# Tuning a nanobody against a Streptomyces oxidase

The target was pyridoxamine 5'-phosphate oxidase from Streptomyces: MTETEADPHTEPAPPRGGPERKRHVLDRLAKEHDAWVATASSDGEPCLVPLSFVWDRGTLLMCTRRTNPTALNLTPGGPAVVTLDATRDVVHIEGTAVLEEGSGLDPASADAFAAALGWDPRDRKSWVYLRVTPHTVKSWREVNELAGRELMREGNWLV

The starting binder was a nanobody (VHH): QVQLVESGGGMVQPGGSLRLSCAASGFTISNYMMSWVRRAPGKGPEWVSDILPDGGLTYYADSVKGRFTISRDNAKNTLYLQMNSLKPEDTALYYCVKEDEAGERIFQSWGQGTQVTVSS

Modelled complex:
């Protein structure tokens, strides 16, 4: 049984409990470094792009060129949605994103970003960091996990 | 295939000047952000300068601002770094870097580097 396929002739694995789902979500955020990120202009025009990230003290830290649509949409900060890659092992994060200049970024955060991603934009003036602070986190695999899928509400883990 | 070949390095006295070149092939530099990055002995890479495709905007590290000038010649598909008022601290291997994006994720292609040595 795989995360990416439904098997019409076998039952899915038993649903994970909330604490196990939270552990799996945090494990994926710690180990994975690529996500889809959605933002919108002030007029609601959507932007969906892949970005690399590091999980940093309960937030997602990313970077982009300051002239890219994601950065323009977050000037000033605003809502963002982040999803990891697997649509059959869902991690769906809604949060508030703000831009951070490298000169104002905590050095430990910049070090973690550089170590994980193999490049270091903190001194590069053409680039800006963005930080997504989650307020809603949902995770599920098969339909038998739709109940209990909300793991974070209003910035607080429910589990 | 993307290729970046740096040249123009050498040994120079403090206060001197050098002009680095980066001959690019396999792509058109005018469509991409291009960068110079340097690596001093025993140190990790240090960003020096960017030139963006958006109207040719340029950015410089504080350590080189006012002394170095990044430029390009689109007809020759060549990136340049004019280095004036060189200091011993500028001694490093200088790399030309193509910076590509897929979505907004960066992908880098590096040249082999050209050595600049500033000593009295």
């Amino acid at each position: 049984m795989t995360e990416t396929e439904a098997d019409p002739h076998t039952e899915p694995a038993p649903p994970r409990g909330g604490p196990e789902r939270k552990r799996h979500v945090l494990d994926r955020l710690a180990k994975e470094h690529d996500a889809w990120v959605a933002t919108a202009s002030s007029d609601g025009e959507p932007c969906l792009v892949p970005l690399s990230f590091v999980w940093d003290r309960g937030t997602l830290l990313m970077c982009t060129r300051r002239t890219n649509p994601t950065a323009l949409n977050l000037t000033p900060g605003g809502p963002a949605v982040v999803t990891l890659d697997a649509t059959r092992d869902v991690v769906h994060i809604e949060g508030t994103a703000v831009l951070e200049e490298g000169s104002g970024l905590d050095p430990a955060s910049a070090d973690a970003f550089a170590a994980a991603l193999g490049w270091d934009p903190r001194d590069r003036k053409s680039w800006v960091y963005l930080r997504v602070t989650p307020h809603t986190v949902k995770s599920w695999r098969e339909v038998n996990e739709l109940a209990g899928r909300e793991l974070m509400r209003e910035g607080n883990w429910l589990v | 295939q993307v290729q970046l070949v740096e040249s123009g390095g050498g040994m120079v006295q403090p206060g001197g000047s050098l002009r680095l070149s980066c001959a690019a092939s396999g792509f058109t530099i005018s469509n991409y952000m291009m960068s110079w990055v340097r690596r001093a002995p025993g140190k990790g890479p240090e960003w020096v300068s960017d030139i963006l495709p958006d109207g040719g905007l340029t950015y410089y590290a504080d350590s080189v601002k006012g002394r170095f000038t990044i430029s390009r010649d689109n007809a020759k598909n060549t990136l340049y770094l004019q280095m004036n008022s060189l200091k011993p601290e500028d001694t490093a291997l200088y790399y030309c870097v193509k910076e590509d994006e897929a979505g907004e994720r960066i992908f880098q292609s590096w040249g082999q580097g050209t050595q600049v040595t500033v000593s009295s």

The site combined strand residues of the target, including Asp34, Pro50 to Ser52, Arg65 and Trp127, with helical Leu117 and loops bearing Asn68, Trp119 and Asp123 to Ser126. It offered the nanobody both positive charges and hydrophobic surface. Numbering here is sequential along each chain and follows no antibody scheme.

All structures and outcomes were computed rather than measured, with each effect judged by comparing modelled interfaces. A script chose the replacements, and each mutant was built on the running best and compared with it.

## D50N and G103S

Together, D50N in CDR2 and G103S in CDR3 were predicted to be very harmful. Binder Asp50 had formed a salt bridge with target Arg124 and a hydrogen bond with Ser126, while Gly103 only grazed target Pro50.

The mutant could not be placed reliably on the target and was dropped. Removing the charge opposite Arg124 was a plausible cause, though the serine may have contributed.

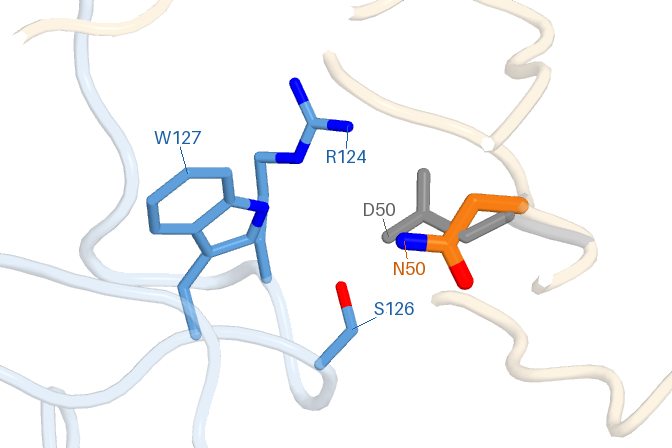
D50N laid onto the earlier pose, with the old side chain gray, the new one orange, and target Arg124, Ser126 and Trp127 blue. Only one of the repeated predictions is pictured each time, with dashes for its possible hydrogen bonds; only those that persist from model to model count as bonds in the text.

## E104G

The CDR3 replacement E104G was predicted to stabilize the complex greatly, and it became the running best. Glu104 had rested against target Val49, Thr64, Asn68 and Thr70, hydrogen bonding to the threonines. Glycine merely brushed target Leu51, Cys63, Trp119 and Trp127.

Elsewhere, binder Met33 and Asp50 gained packing against target Ser126, and Tyr59 against target Arg66, while the losses included the salt bridge from binder Glu101 to target Arg65. Glycine's own contacts did not explain the gain. Its small size or flexible backbone may have let the loop settle more comfortably.

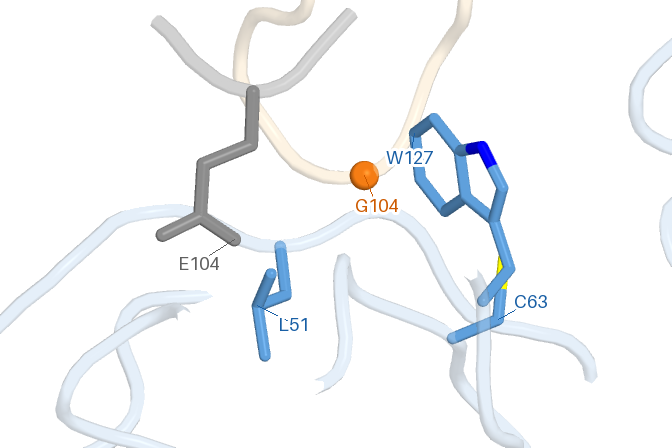
E104G near target Leu51, Cys63 and Trp127, with the old binder laid onto the new pose.

## I106L

I106L, also in CDR3, was predicted to be harmless, with no real gain. Both isoleucine and leucine lay against target Trp119 and Trp127, suggesting that these rings accepted either branching pattern in a hydrophobic side chain of this size. Ile106 stayed.

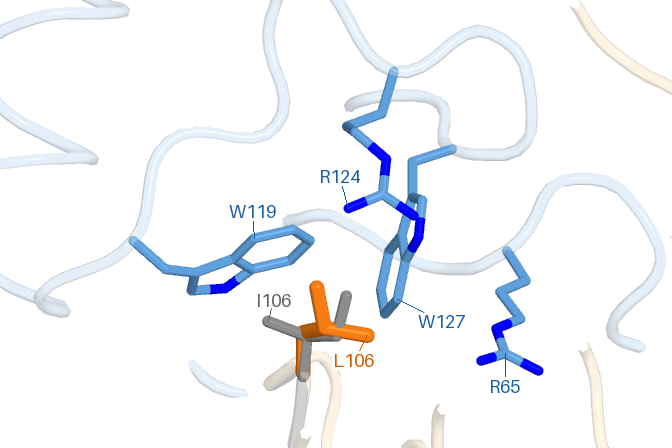
I106L beside target Trp119, Trp127, Arg65 and Arg124.

## S35R

In CDR1, S35R was predicted to destabilize the complex severely. Ser35 had made only glancing contact with target Arg124 in the running best, and arginine brought another positive charge close to it.

The binder's framework Trp47 lost its packing against target Asp123 and Arg124, and binder Lys65 ended up near the similarly charged target Lys125. Repulsion and crowding probably outweighed a new backbone hydrogen bond from binder Tyr60 to Lys125. Serine was retained.

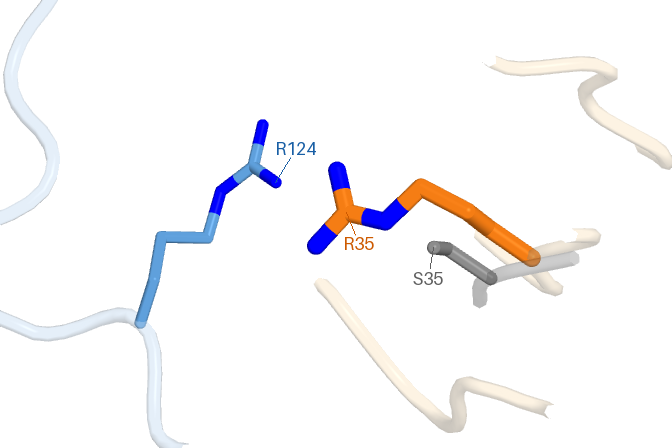
S35R next to target Arg124.

## E99K

The charge reversal E99K in CDR3 was predicted to be very harmful and was discarded. Glu99 had formed a salt bridge with target Arg124, whereas the lysine mutant had no dependable binding geometry. The likely reason was that an attraction had turned into a repulsion.

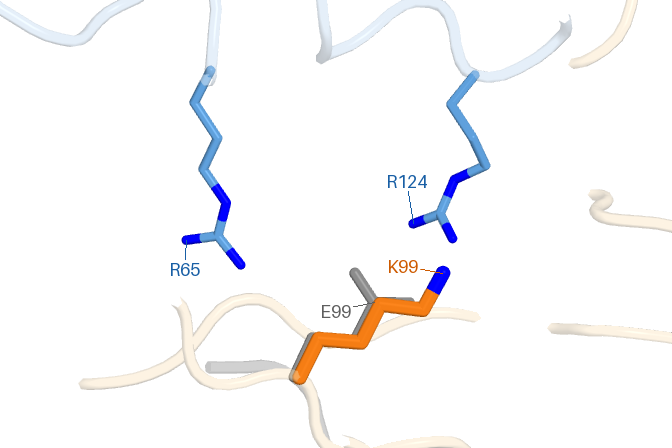
E99K laid onto the earlier pose, with target Arg65 and Arg124.

## G103R and R105I

The CDR3 pair G103R and R105I was predicted to be helpful, and both joined E104G in the running best. Arg103 preserved the backbone hydrogen bonding that glycine had made with target Ser52 and added packing against Pro50 and Leu51.

Binder position 105 gave up a salt bridge to target Asp34 and a hydrogen bond to Ser52. Isoleucine still leaned on Ser52 and now reached target Leu117 and Trp119. Covering more hydrophobic surface may have repaid the lost polar contacts, but neither replacement could be credited alone.

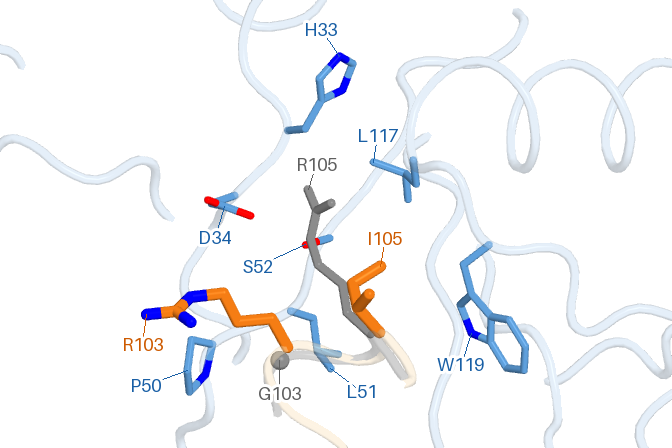
G103R and R105I among target Asp34, Pro50, Leu51, Ser52, Leu117 and Trp119.

## D100E and E101N

Combining D100E and E101N in CDR3 was predicted to destabilize the complex, so neither was kept. Either acid at position 100 scarcely reached target Arg65. Asn101 stayed against target Trp127 but lacked glutamate's hydrogen bond to Asn68.

Binder Arg103 also gained a salt bridge to target Asp34 and lost part of its backbone bonding to Ser52. The shorter, neutral residue at 101 was a reasonable suspect, although it was not tested separately.

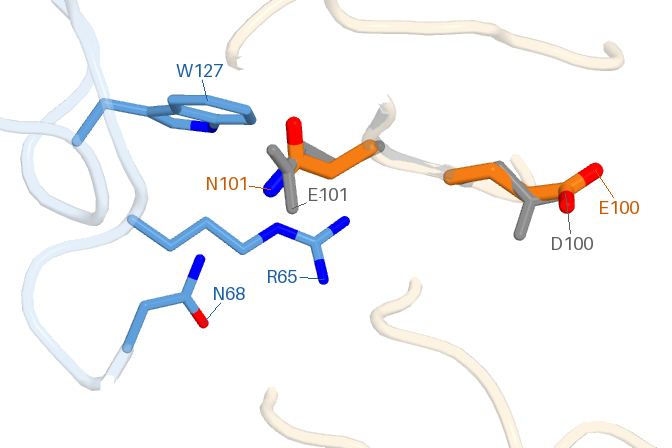
D100E and E101N with target Arg65, Asn68 and Trp127.

## E99Q and R103G

A mutant carrying E99Q and R103G in CDR3 was predicted to be strongly harmful. Glutamine resembles glutamate in shape but has no charge, and the salt bridge to target Arg124 dwindled to a faint contact. Gly103 lost both the packing against target Pro50 and Leu51 and the backbone bonding to Ser52.

Glycine had supported that bonding in an earlier design, which cast some suspicion on E99Q without isolating it. The running best was unchanged.

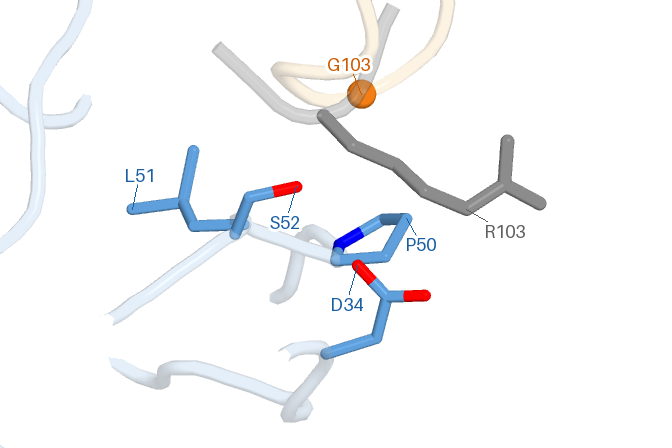
R103G facing target Asp34, Pro50, Leu51 and Ser52.

## Y59W and D100L

Y59W in CDR2 with D100L in CDR3 was predicted to be neutral and was not adopted. Tryptophan kept tyrosine's contacts with target Arg66, Lys125 and Ser126 and extended to Thr67. Leu100, like the aspartate before it, hardly met target Arg65. There appeared to be room for a larger ring at 59 and little demand for a charge at 100.

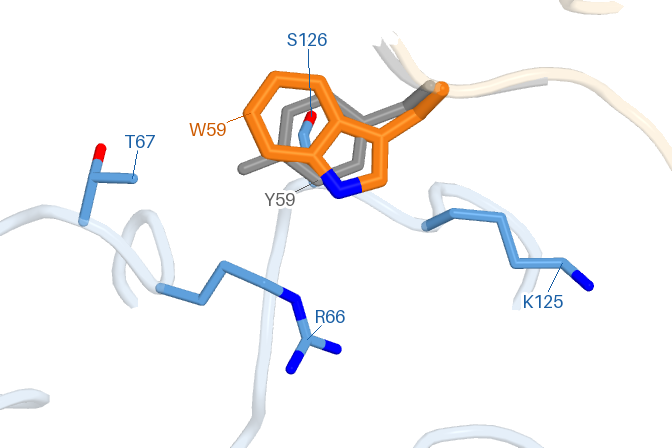
Y59W against target Arg66, Thr67, Lys125 and Ser126.

## M33K and I106W

Pairing M33K in CDR1 with I106W in CDR3 was predicted to destabilize the complex greatly. Met33 had lain against target Arg65, and Ile106 against target Trp119 and Trp127.

No trustworthy arrangement emerged for the mutant, and it was set aside. Lysine may have been repelled by Arg65, the bulky new ring may have crowded the target's tryptophans, or both.

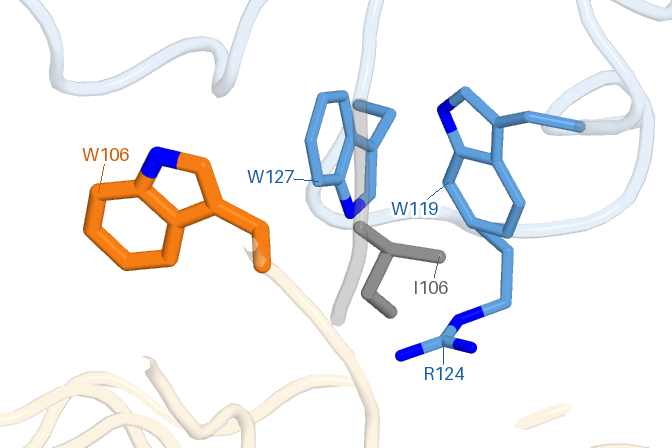
I106W laid onto the earlier pose, near target Trp119, Arg124 and Trp127.

## I106L alongside Arg103 and Ile105

Tried on the updated running best, I106L was again predicted to be harmless. Leucine reproduced isoleucine's packing against target Trp119 and Trp127. Binder Glu99 and Glu101 gained salt bridges to target Arg65 without any overall benefit, a reminder that extra contacts need not improve a design. Isoleucine remained.

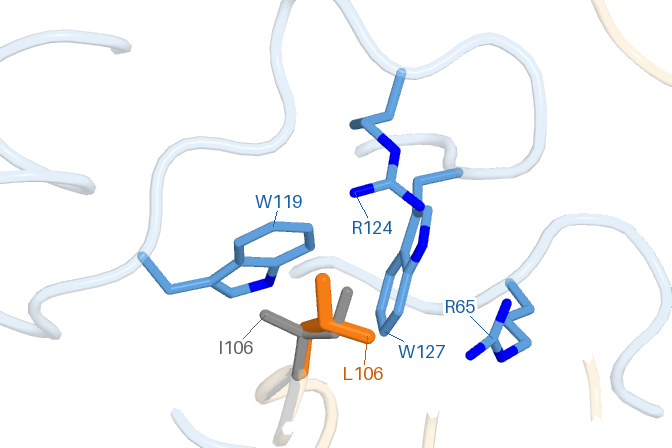
I106L with target Arg65, Trp119, Arg124 and Trp127.

## A102I

A102I in CDR3 was predicted to leave the stability of the complex about the same. Neither alanine nor isoleucine held a consistent contact with the target, which probably explained why the added bulk was tolerated. Nearby, binder Glu101 gained a salt bridge to target Arg65 and Arg103 met target Asp34, but the mutant was not carried forward.

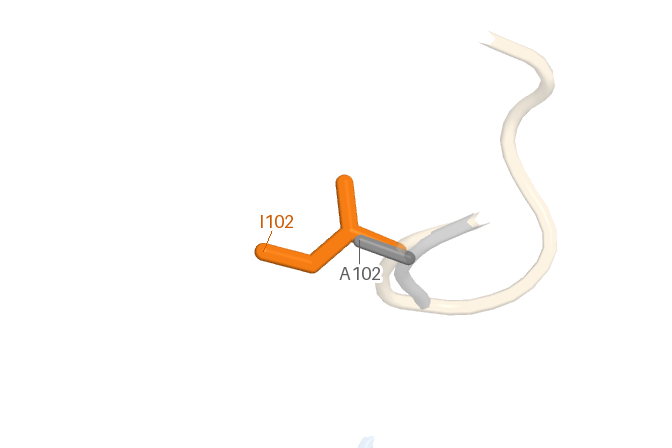
A102I, with no target residue close enough to be drawn.

## R103E

On its own, R103E in CDR3 was predicted to be very harmful. Glutamate sat against target Val49 and Pro50, giving up arginine's contact with Leu51 and its backbone bonding to Ser52. Binder Gly104 also lost a backbone hydrogen bond to target Trp119, and Ile105 came away from Ser52.

A negative charge near target Asp34 may have pushed this stretch of the loop out of place. Arg103 stayed.

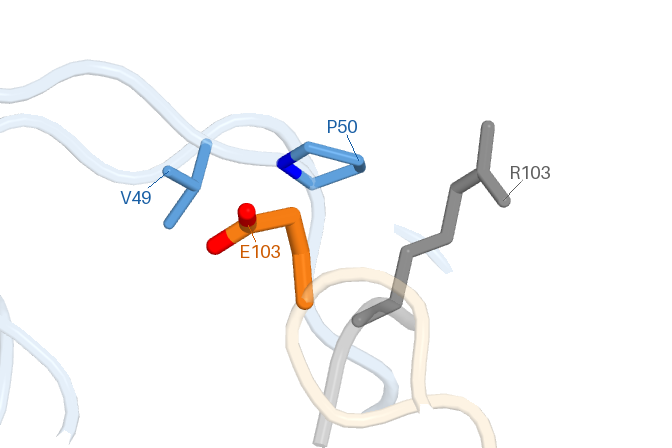
R103E near target Val49 and Pro50, with the old binder laid onto the new pose.

## G104M and I105L

The neighbouring CDR3 replacements G104M and I105L were predicted to destabilize the complex sharply and were rejected. Methionine reached target Trp127 but lost glycine's backbone hydrogen bond to Trp119. Where Ile105 had fitted against target Ser52, Leu117 and Trp119, leucine only skimmed Ser52 and Leu117.

As with the original glutamate, a long side chain at 104 may have kept the loop from seating well, though the altered branching at 105 could also have mattered.

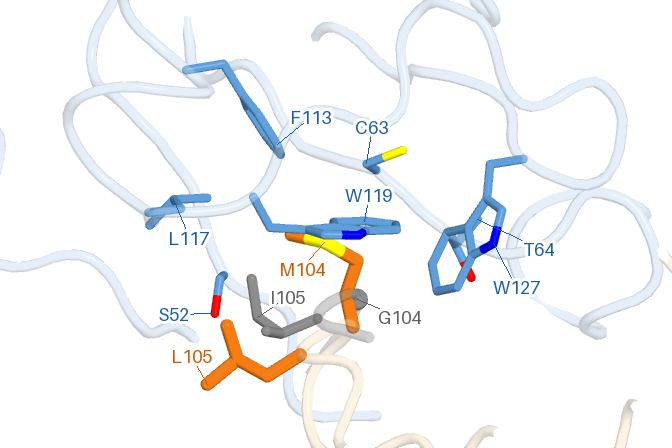
G104M and I105L among target residues including Ser52, Leu117, Trp119 and Trp127.

## Y59L and R103M

Y59L in CDR2 together with R103M in CDR3 was predicted to be harmful. Leucine held on to target Lys125 and Ser126 but lost tyrosine's contact with Arg66. Methionine preserved arginine's packing and backbone bonding along target Pro50 to Ser52 and also touched Asp34.

Those contacts pointed toward the missing aromatic ring at 59, although the pair left the cause uncertain. Neither replacement was kept.

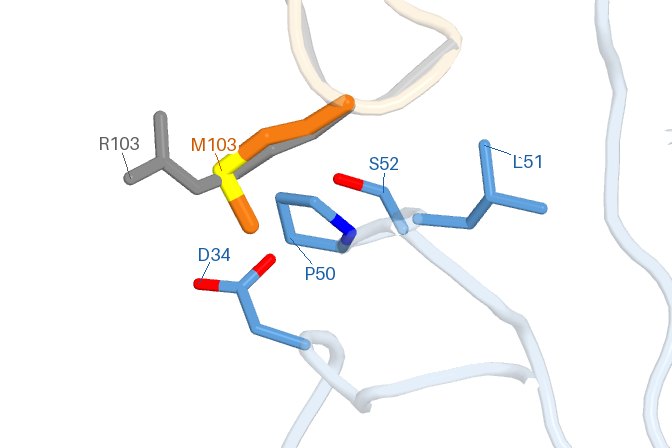
R103M beside target Asp34, Pro50, Leu51 and Ser52.

## R103W

The CDR3 replacement R103W was predicted to be harmless but did not displace the running best. Tryptophan lost arginine's contact with target Leu51 while keeping the packing against Pro50 and the backbone bonding to Ser52. This suggested that a positive charge at 103 was dispensable as long as the backbone stayed in place.

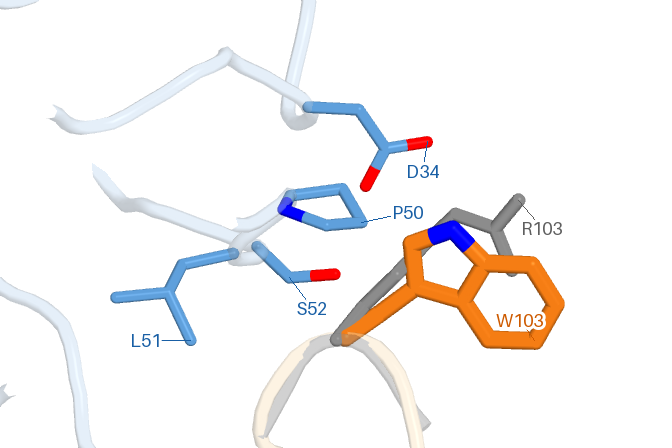
R103W with target Asp34, Pro50, Leu51 and Ser52.

## The final design and what the target favors

The overall best carried G103R, E104G and R105I. Its interface was modelled with confidence, and the replacements together were predicted to stabilize the complex greatly relative to the start.

Its sequence was: QVQLVESGGGMVQPGGSLRLSCAASGFTISNYMMSWVRRAPGKGPEWVSDILPDGGLTYYADSVKGRFTISRDNAKNTLYLQMNSLKPEDTALYYCVKEDEARGIIFQSWGQGTQVTVSS

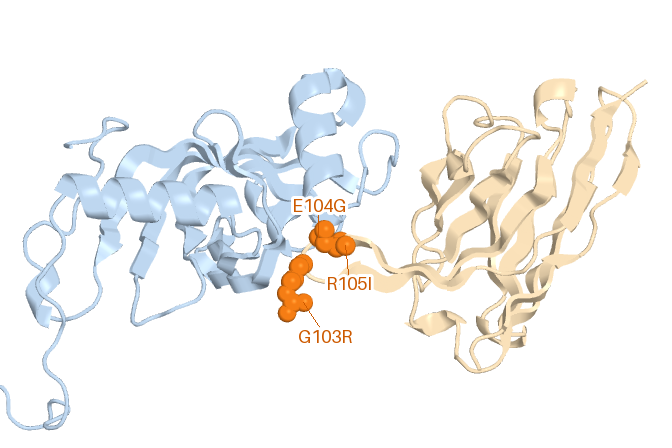
The final complex, with the target pale blue, the binder pale orange and the side chains that differ from the start as orange spheres.

Around target Arg124, the predictions favored acidic side chains at binder positions 50 and 99. Every mutant that removed either charge fared much worse, although only E99K did so in isolation. An aromatic residue at 59 appeared to suit the surface formed by target Arg66, Lys125 and Ser126. Binder Met33, Trp47, Asp62 and Glu101 supplied further contacts, but their individual worth was not tested.

Further along CDR3, the predictions favored a residue at 103 that kept its backbone bonded to target Ser52, as arginine and tryptophan did, followed by glycine at 104, the only replacement predicted to help by itself. Medium-sized hydrophobic side chains suited the patch of target Leu117, Trp119 and Trp127, with isoleucine at 105 and either isoleucine or leucine at 106. Positions 100 and 102 seemed permissive.

The predictions argued most clearly against positive charge at binder positions 35 and 99, and against glutamate at 103 or 104. With less certainty, because they came in pairs, they also discouraged lysine at 33, methionine at 104 and tryptophan at 106.